The starting design was a 63-residue helical minibinder that lay against its target along its first and third helices. The target was a helicase associated domain-containing protein from an unclassified Streptomyces, and the sequence used may represent just one domain of it.

Target sequence: MAGTLEAGRVGDLEKLGMVWSEQDASWADGIAVAKEYTAVHGHFLPPTTAVWDGHPNGVWAKNARAAARRAAANKELRAAGRPVPSAAGAMTDARRDEVDAIAPGWCPVWDTGWQRCLRLVQSHVQAGGSLPEAAGDVVVQGEDLGRWVTAQRYGWE

Starting binder sequence: SKEERIAREAFEEPLALIKTEEDKELLRRAYEAHKAESGDSLRDVLRAIILAFLDVLEVISKR

Co-folded model of the target and the binder:
């Protein structure tokens, strides 16, 4: 059992500090749930109200997108030589990389509901389904894809 | 402009989801056709993108 000195070393660091912050522990939990959610749903675009494995995964994702957008806005300001607000609430590059690795396209610059339905329709067709033609035809993950497609093609319903 | 960048990024998403170069070209052609009939607002451009994407998905589904 020359077990991993690296594993023992990690365990010791955790004991000495309990956590390096409660925010880091909460982030790690959110990431673990995001991985499981994405593996099942094929995207990381939960509706705001979504709860997955007892976690408020939808709110977590909404907050993560807000933090990522703040970071992107701050980068644009720095590139323009403009004052940058406090970094409070801005996502770190390391955290952004973690979410990007789970699901590219999780933080679109446009509406997340639009993006979710686009992905669900694509996945349905990729799996051999027909393009939905009417409300109620295809309901996936609580989304009425026929209603969504009709709304895009003909505007208001 | 900021709106032009958003439109380019929005087009890249469905483009990445289309697998073959033949179907990617179909998407580009469908987009240009819808864009030619739409207004110039960001909303109009985004709608043209999704209409083009749905056209391509319809073609794929009938193969």
């Amino acid at each position: 059992m020359a077990g991993t000195l690296e594993a023992g070393r990690v365990g010791d660091l955790e004991k000495l500090g309990m956590v390096w912050s409660e925010q880091d522990a909460s982030w790690a939990d959110g990431i673990a749930v995001a991985k499981e959610y994405t593996a099942v749903h094929g995207h990381f675009l939960p509706p705001t109200t979504a709860v997955w494995d007892g976690h408020p995964n939808g709110v977590w994702a909404k907050n993560a997108r807000a933090a990522a957008r703040r970071a992107a806005a701050n980068k644009e300001l720095r590139a323009a030589g403009r004052p940058v607000p406090s970094a409070a609430g801005a996502m770190t590059d390391a955290r952004r990389d973690e979410v990007d690795a789970i699901a590219p396209g999780w933080c679109p610059v446009w509406d997340t509901g639009w993006q979710r339905c686009l992905r669900l329709v694509q996945s349905h067709v990729q799996a051999g389904g027909s393009l939905p033609e009417a409300a109620g035809d295809v309901v996936v993950q609580g989304e009425d894809l026929g209603r969504w497609v009709t709304a895009q093609r003909y505007g208001w319903e | 402009s900021k709106e032009e960048r958003i439109a380019r990024e929005a087009f890249e998403e469905p483009l990445a989801l289309i697998k073959t170069e033949e179907d990617k070209e179909l998407l580009r052609r469908a987009y240009e056709a819808h864009k030619a009939e739409s207004g110039d607002s960001l909303r109009d451009v985004l709608r043209a993108i999704i209409l083009a994407f749905l056209d391509v998905l319809e073609v794929i589904s009938k193969r």

Helix 3 of the binder supplied a largely nonpolar face. Its Ile50, Phe53, Leu54, Leu57 and Ile60 rested on a target surface that included Trp114, Leu118, Val121, Val125, Trp148 and Val149. Nearby, binder Arg43 lay against target Trp156, and binder Glu58 formed a salt bridge with target Arg153. From helix 1, Ala10 and Glu13 touched the target's loop residue Trp110, while Arg5 paired with target Glu76.

All structures and binding outcomes described here were predicted by computation, and none was measured. Each round applied one mutation to the incumbent, the best design up to that point, and compared the result with it.

Round 1 introduced Leu54Gln in helix 3, and the predicted effect was strongly negative. The leucine had sat against target Val149, Gln152 and Arg153, whereas the glutamine variant could not be placed on the target with any confidence. Glutamine is similar in size but ends in an amide that needs hydrogen-bond partners, so burying it here was probably costly. Without a reliable structure, that explanation remained an inference.

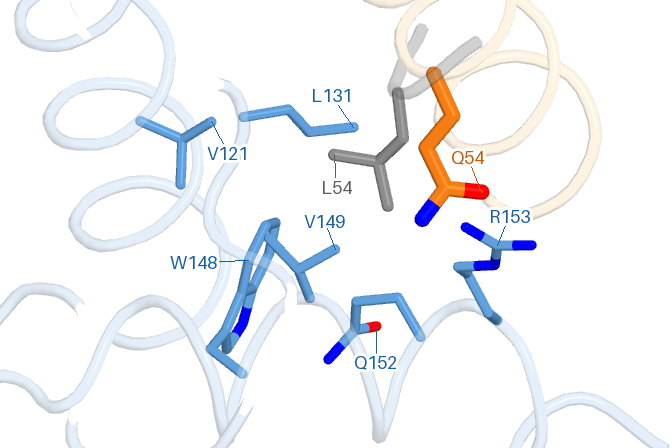
Leu54Gln with target Val149, Gln152, Arg153 and their neighbours, showing the old side chain in gray, the new one in orange and target residues in blue. These views use one predicted model apiece and draw its polar contacts as dashes; the description keeps to bonds found in a majority of the models.

In round 2, Arg43Phe, also in helix 3, had a negative predicted effect. Phenylalanine lay against target Trp156 just as arginine had. Elsewhere, binder Asp55 gained a salt bridge to target Arg153, and binder Leu57 lost touch with target Leu131. A positively charged guanidinium group can interact favorably with a tryptophan ring, and a neutral aromatic group may have been an incomplete substitute.

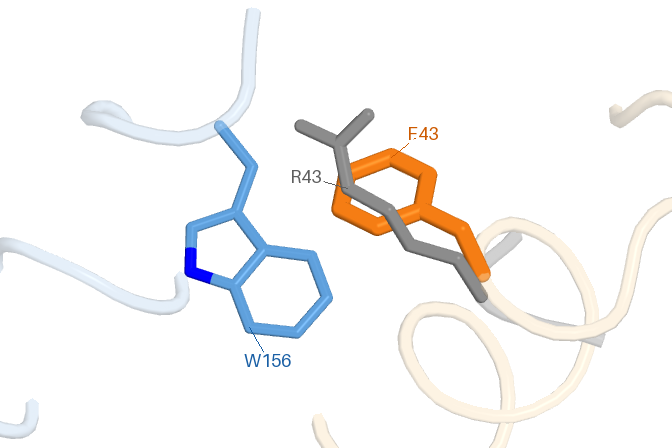
Arg43Phe beside target Trp156.

Round 3 tested Phe53Leu on the nonpolar face of helix 3, with a negative result in the prediction. Phenylalanine had spanned target Leu118 and Gln122, but leucine reached only Leu118. Binder Phe11 and Pro14 picked up contacts, while the salt bridge from binder Arg5 was lost, along with some packing by binder Ile50 and Leu57. The smaller side chain seemed to let the binder settle differently, to no net benefit.

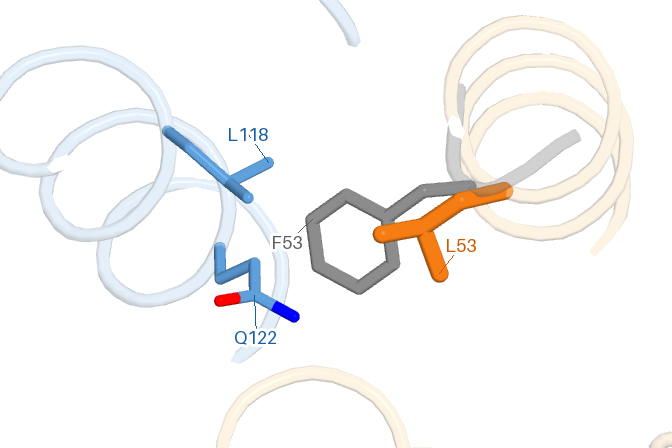
Phe53Leu with target Leu118 and Gln122.

Glu13Ile followed in round 4, in helix 1, and its predicted effect was negative. Glutamate had leaned on target Trp110 and formed a hydrogen bond with target Gln115. Isoleucine touched both residues but had no polar group with which to keep the bond. A new backbone hydrogen bond from binder Leu17 to target Gln126 did not compensate, suggesting that position 13 needed more than nonpolar contact.

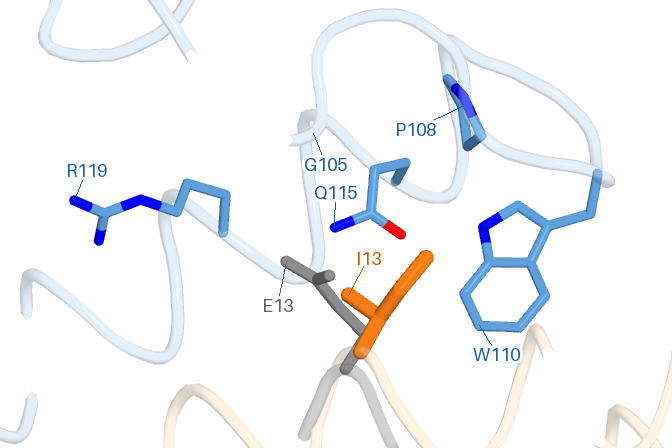
Glu13Ile among target Pro108, Trp110, Gln115 and Arg119.

For Glu9Leu in round 5, the predicted effect was negative. This helix 1 glutamate had only grazed target Val109, and leucine found no lasting contact at all. The contacts offered little explanation, although exchanging a charge for an exposed hydrophobic group generally brings no reward unless that group can be buried.

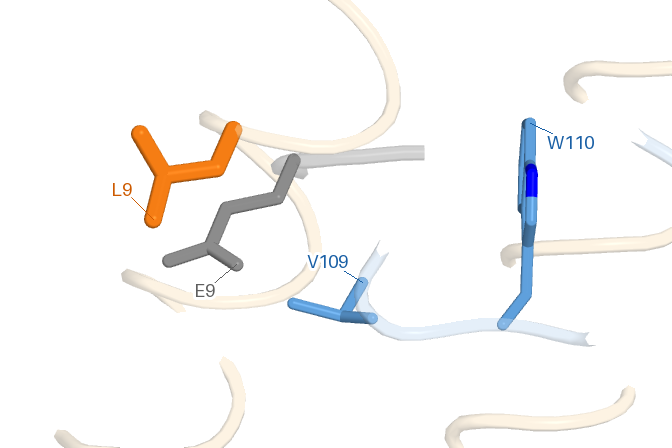
Glu9Leu near target Val109 and Trp110.

Round 6 made the mutation Arg43Leu, which produced a large negative predicted effect. Where arginine had rested on target Trp156, leucine scarcely reached it, and binder Leu57 again parted from target Leu131. Taken with round 2, this suggested an order of preference. Arginine offered reach, a flat end and a charge; phenylalanine retained a flat surface; and leucine provided none of these.

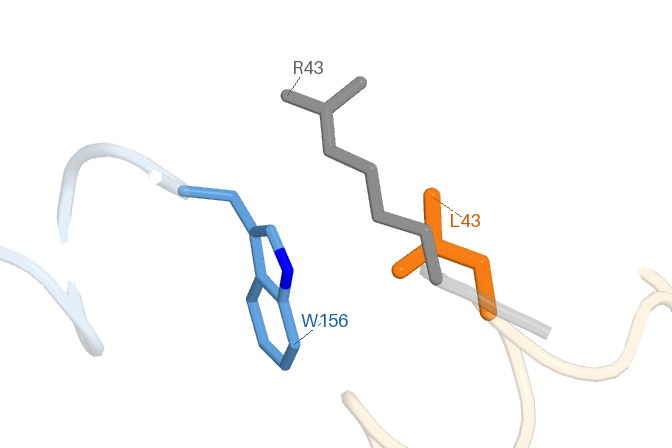
Arg43Leu beside target Trp156.

Glu13Asn was the mutation in round 7, and the predicted effect came out negative. Asparagine kept neither the glutamate's packing on target Trp110 nor its hydrogen bond to target Gln115. As in round 2, binder Asp55 gained a salt bridge while binder Leu57 lost target Leu131. Polarity alone was evidently insufficient at position 13, perhaps because asparagine is shorter than glutamate and lacks its charge.

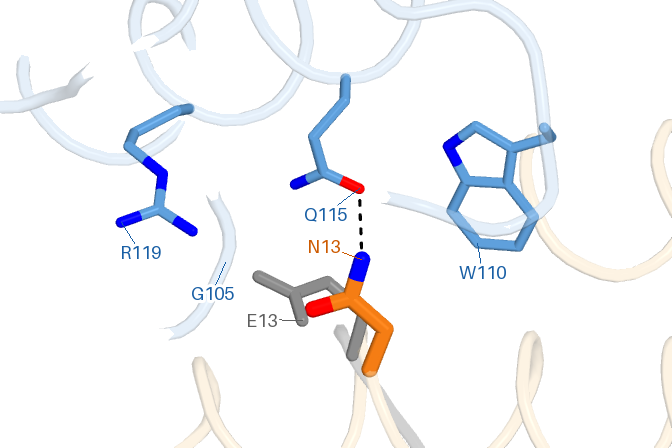
Glu13Asn with target Trp110, Gln115 and Arg119.

Round 8 brought Pro14Ile to helix 1, and the predicted effect was positive. Proline had made no persistent contact, whereas isoleucine settled against target Trp110 and Leu118. It probably filled a vacant hydrophobic space, and restoring the backbone NH that proline lacks may also have steadied the helix.

The surrounding interface adjusted as well. Binder Glu13 gained contact with target Val109, but binder Leu17, Leu54 and Leu57 each gave up some packing, and binder Glu9 came close to the like-charged target Glu76. The gain apparently outweighed these costs, and the Pro14Ile design became the incumbent.

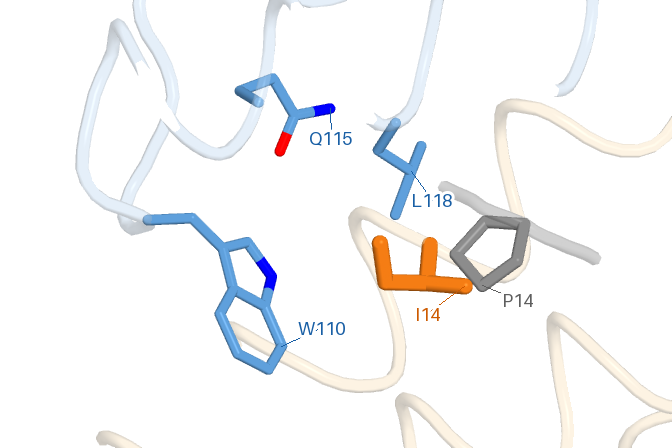
Pro14Ile with target Trp110, Gln115 and Leu118.

In round 9, Ile50Tyr was added to that design, with a negative predicted effect. Isoleucine, on helix 3, had nestled among target Trp110, Trp114, Gln152 and Trp156. Tyrosine kept only Trp156 from this group and reached to target Leu118 instead. Binder Ala10 and Ile14 both lost their hold on target Trp110, despite new contacts from binder Ile6 and Glu9 to target Val109. The ring was probably too large for the site and disturbed the seating of helix 1.

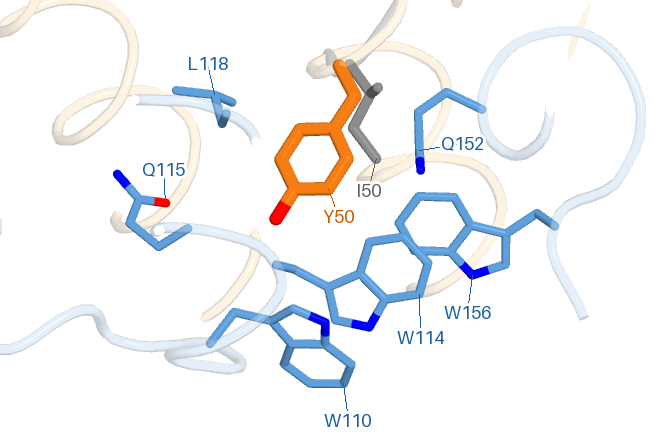
Ile50Tyr among target Trp110, Trp114, Leu118, Gln152 and Trp156.

Round 10 changed the same position with Ile50Val, for which the predicted effect was positive. Valine, shorter by one carbon, preserved the contacts with target Trp110, Trp114, Gln152 and Trp156. The unfavorable approach of binder Glu9 to target Glu76 also disappeared. Both mutations at position 50 were consistent with a tight site that preferred a compact side chain, although relief of charge repulsion may have contributed. The incumbent now carried Pro14Ile and Ile50Val.

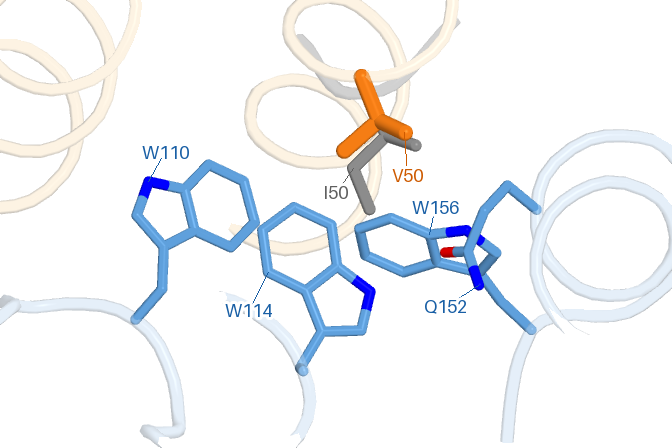
Ile50Val among target Trp110, Trp114, Gln152 and Trp156.

Ala10Leu, tried in helix 1 in round 11, was essentially neutral in its predicted effect. Alanine had touched target Trp110 and formed a backbone hydrogen bond with it. Leucine lost that bond but extended its packing to target Trp114. Meanwhile binder Glu13 left target Pro108 and Val109 and returned to Gln115, and binder Leu17 gained contact with target Leu118. Gains and losses appeared to cancel, and the incumbent kept its alanine.

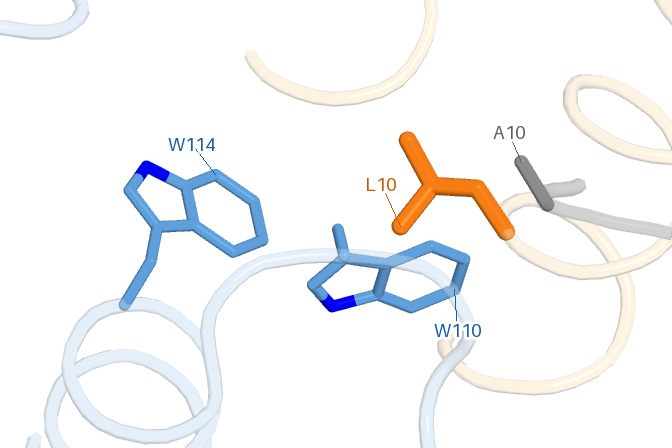
Ala10Leu with target Trp110 and Trp114.

With Leu57Tyr in round 12, the predicted effect was negative. Leucine, in helix 3, had fitted against target Val121, Gln122 and Leu131. Tyrosine formed a hydrogen bond to Gln122 and touched target Val125, but gave up Val121 and Leu131. Among the more distant changes, binder Ala10 lost its hydrogen bond to target Trp110, and binder Arg43 lost one it had by then acquired to the backbone of target Trp156. The new contacts apparently could not repay the loss of a close aliphatic fit.

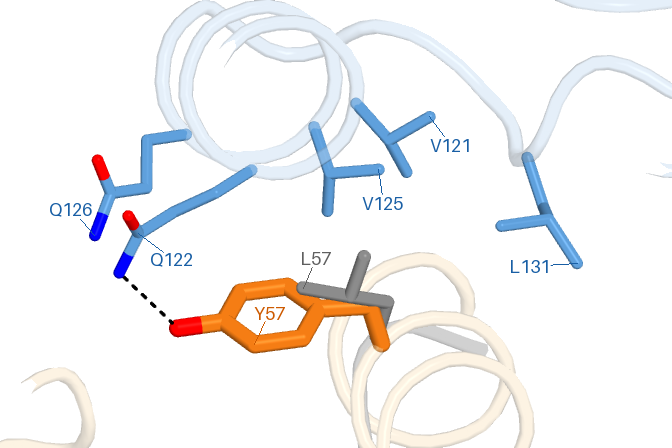
Leu57Tyr with target Val121, Gln122, Val125 and Leu131.

Round 13 examined Arg47Lys in helix 3, and the prediction showed no appreciable effect. Arginine had lain against target Trp156 and donated a hydrogen bond to the backbone of target Arg153. Lysine kept the packing without the bond, which implied that the bond added little so long as a long, positively charged side chain remained. The incumbent was retained.

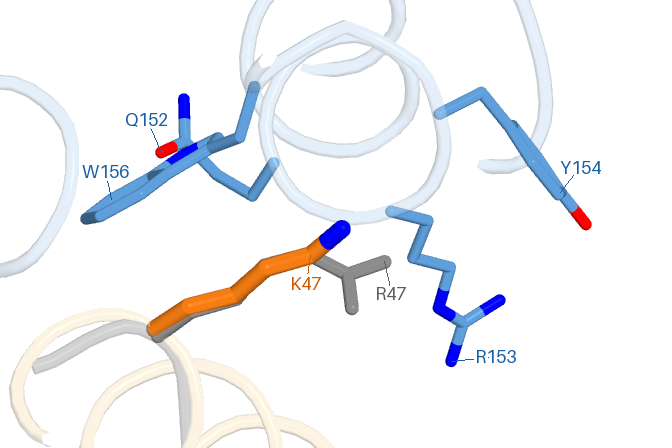
Arg47Lys with target Gln152, Arg153, Tyr154 and Trp156.

The predicted effect of Ile49Gln, the helix 3 mutation of round 14, was negative. Isoleucine had pressed against target Trp110, which glutamine merely brushed, and binder Ile14 also lost contact with target Leu118. Ile49 therefore seemed to belong to a nonpolar cluster around Trp110 that drew on both binder helices and that a polar amide loosened.

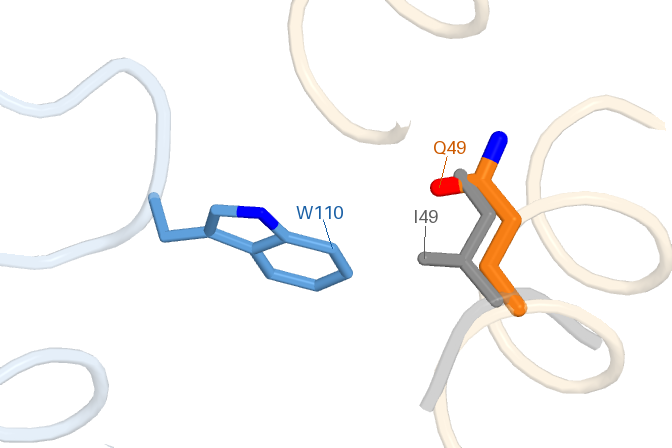
Ile49Gln beside target Trp110.

In round 15, Arg5Lys in helix 1 had a neutral predicted effect. Lysine formed the same salt bridge with target Glu76 that arginine had made. Either basic side chain appeared able to serve, and the incumbent stayed as it was.

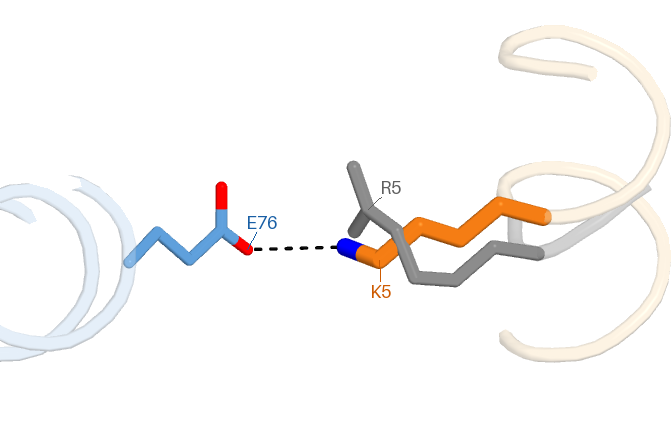
Arg5Lys with target Glu76.

Round 16 placed Leu46Phe in helix 3, and the predicted effect proved negative. Both side chains touched target Trp110 and Trp156, but with phenylalanine present, binder Val50 no longer reached Trp156. The larger, more rigid ring may have crowded its neighbour away from the target. An aromatic partner for tryptophan was thus no automatic advantage.

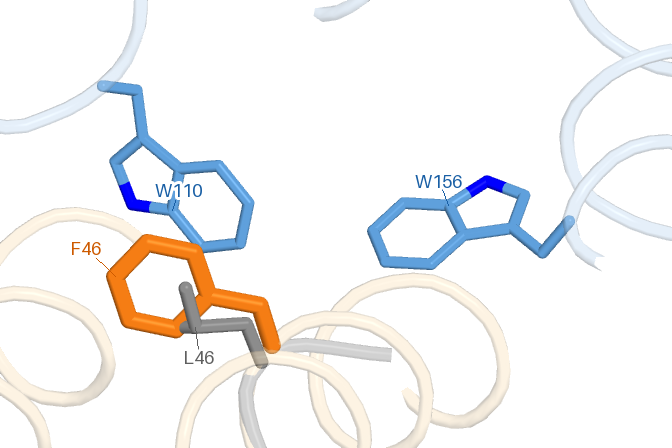
Leu46Phe with target Trp110 and Trp156.

Glu13Val, in round 17, had a strongly negative predicted effect. In the incumbent, glutamate lay along target Pro108 and Val109 and formed a hydrogen bond with the Val109 backbone. Valine touched target Trp110 instead, while binder Ala10 lost its hydrogen bond to that tryptophan and binder Ile14 and Leu46 lost their packing on it. Isoleucine, asparagine and valine had each fallen short at position 13, albeit in differing backgrounds. A plausible common cause was that none combined glutamate's reach with its ability to form hydrogen bonds.

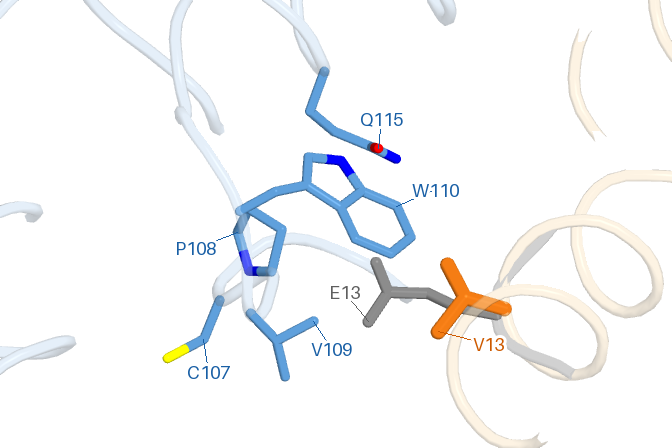
Glu13Val with target Pro108, Val109, Trp110 and Gln115.

The best design overall was the one from round 10, carrying Pro14Ile and Ile50Val. Its predicted binding was far better than that of the starting design, and its interface was modelled with confidence.

Final binder sequence: SKEERIAREAFEEILALIKTEEDKELLRRAYEAHKAESGDSLRDVLRAIVLAFLDVLEVISKR

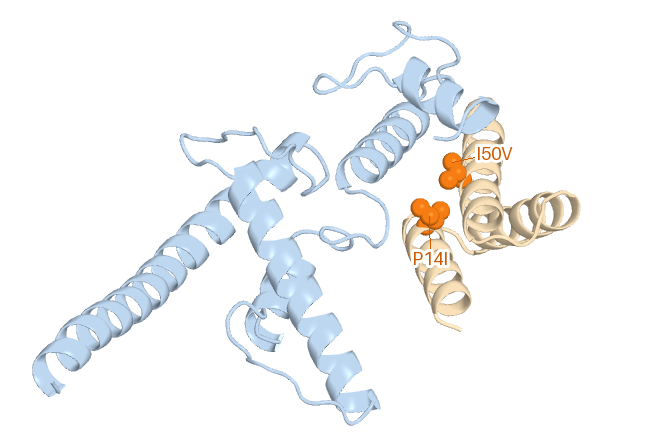
The final complex, with the target in pale blue, the binder in pale orange and the side chains changed by Pro14Ile and Ile50Val as orange spheres.

For this target, the predictions favored a closely fitted nonpolar cluster around Trp110, built from binder Ile14, Leu46, Ile49 and a compact Val50. Alanine or leucine served at the neighbouring binder position 10. Further along helix 3, they favored the ring of Phe53 over target Leu118 and Gln122, Leu54 against target Val149, and Leu57 against target Val121 and Leu131.

Around that core, the predictions preferred long, charged binder side chains: glutamate at 13 beside the target's Pro108 and Val109, arginine at 43 against target Trp156, and arginine or lysine at 5 and 47. They disfavored aromatic rings at binder positions 46, 50 and 57, glutamine at 49 and 54, and leucine at the peripheral position 9. The largest predicted penalties came from making position 54 polar and from placing short nonpolar side chains at 13 and 43.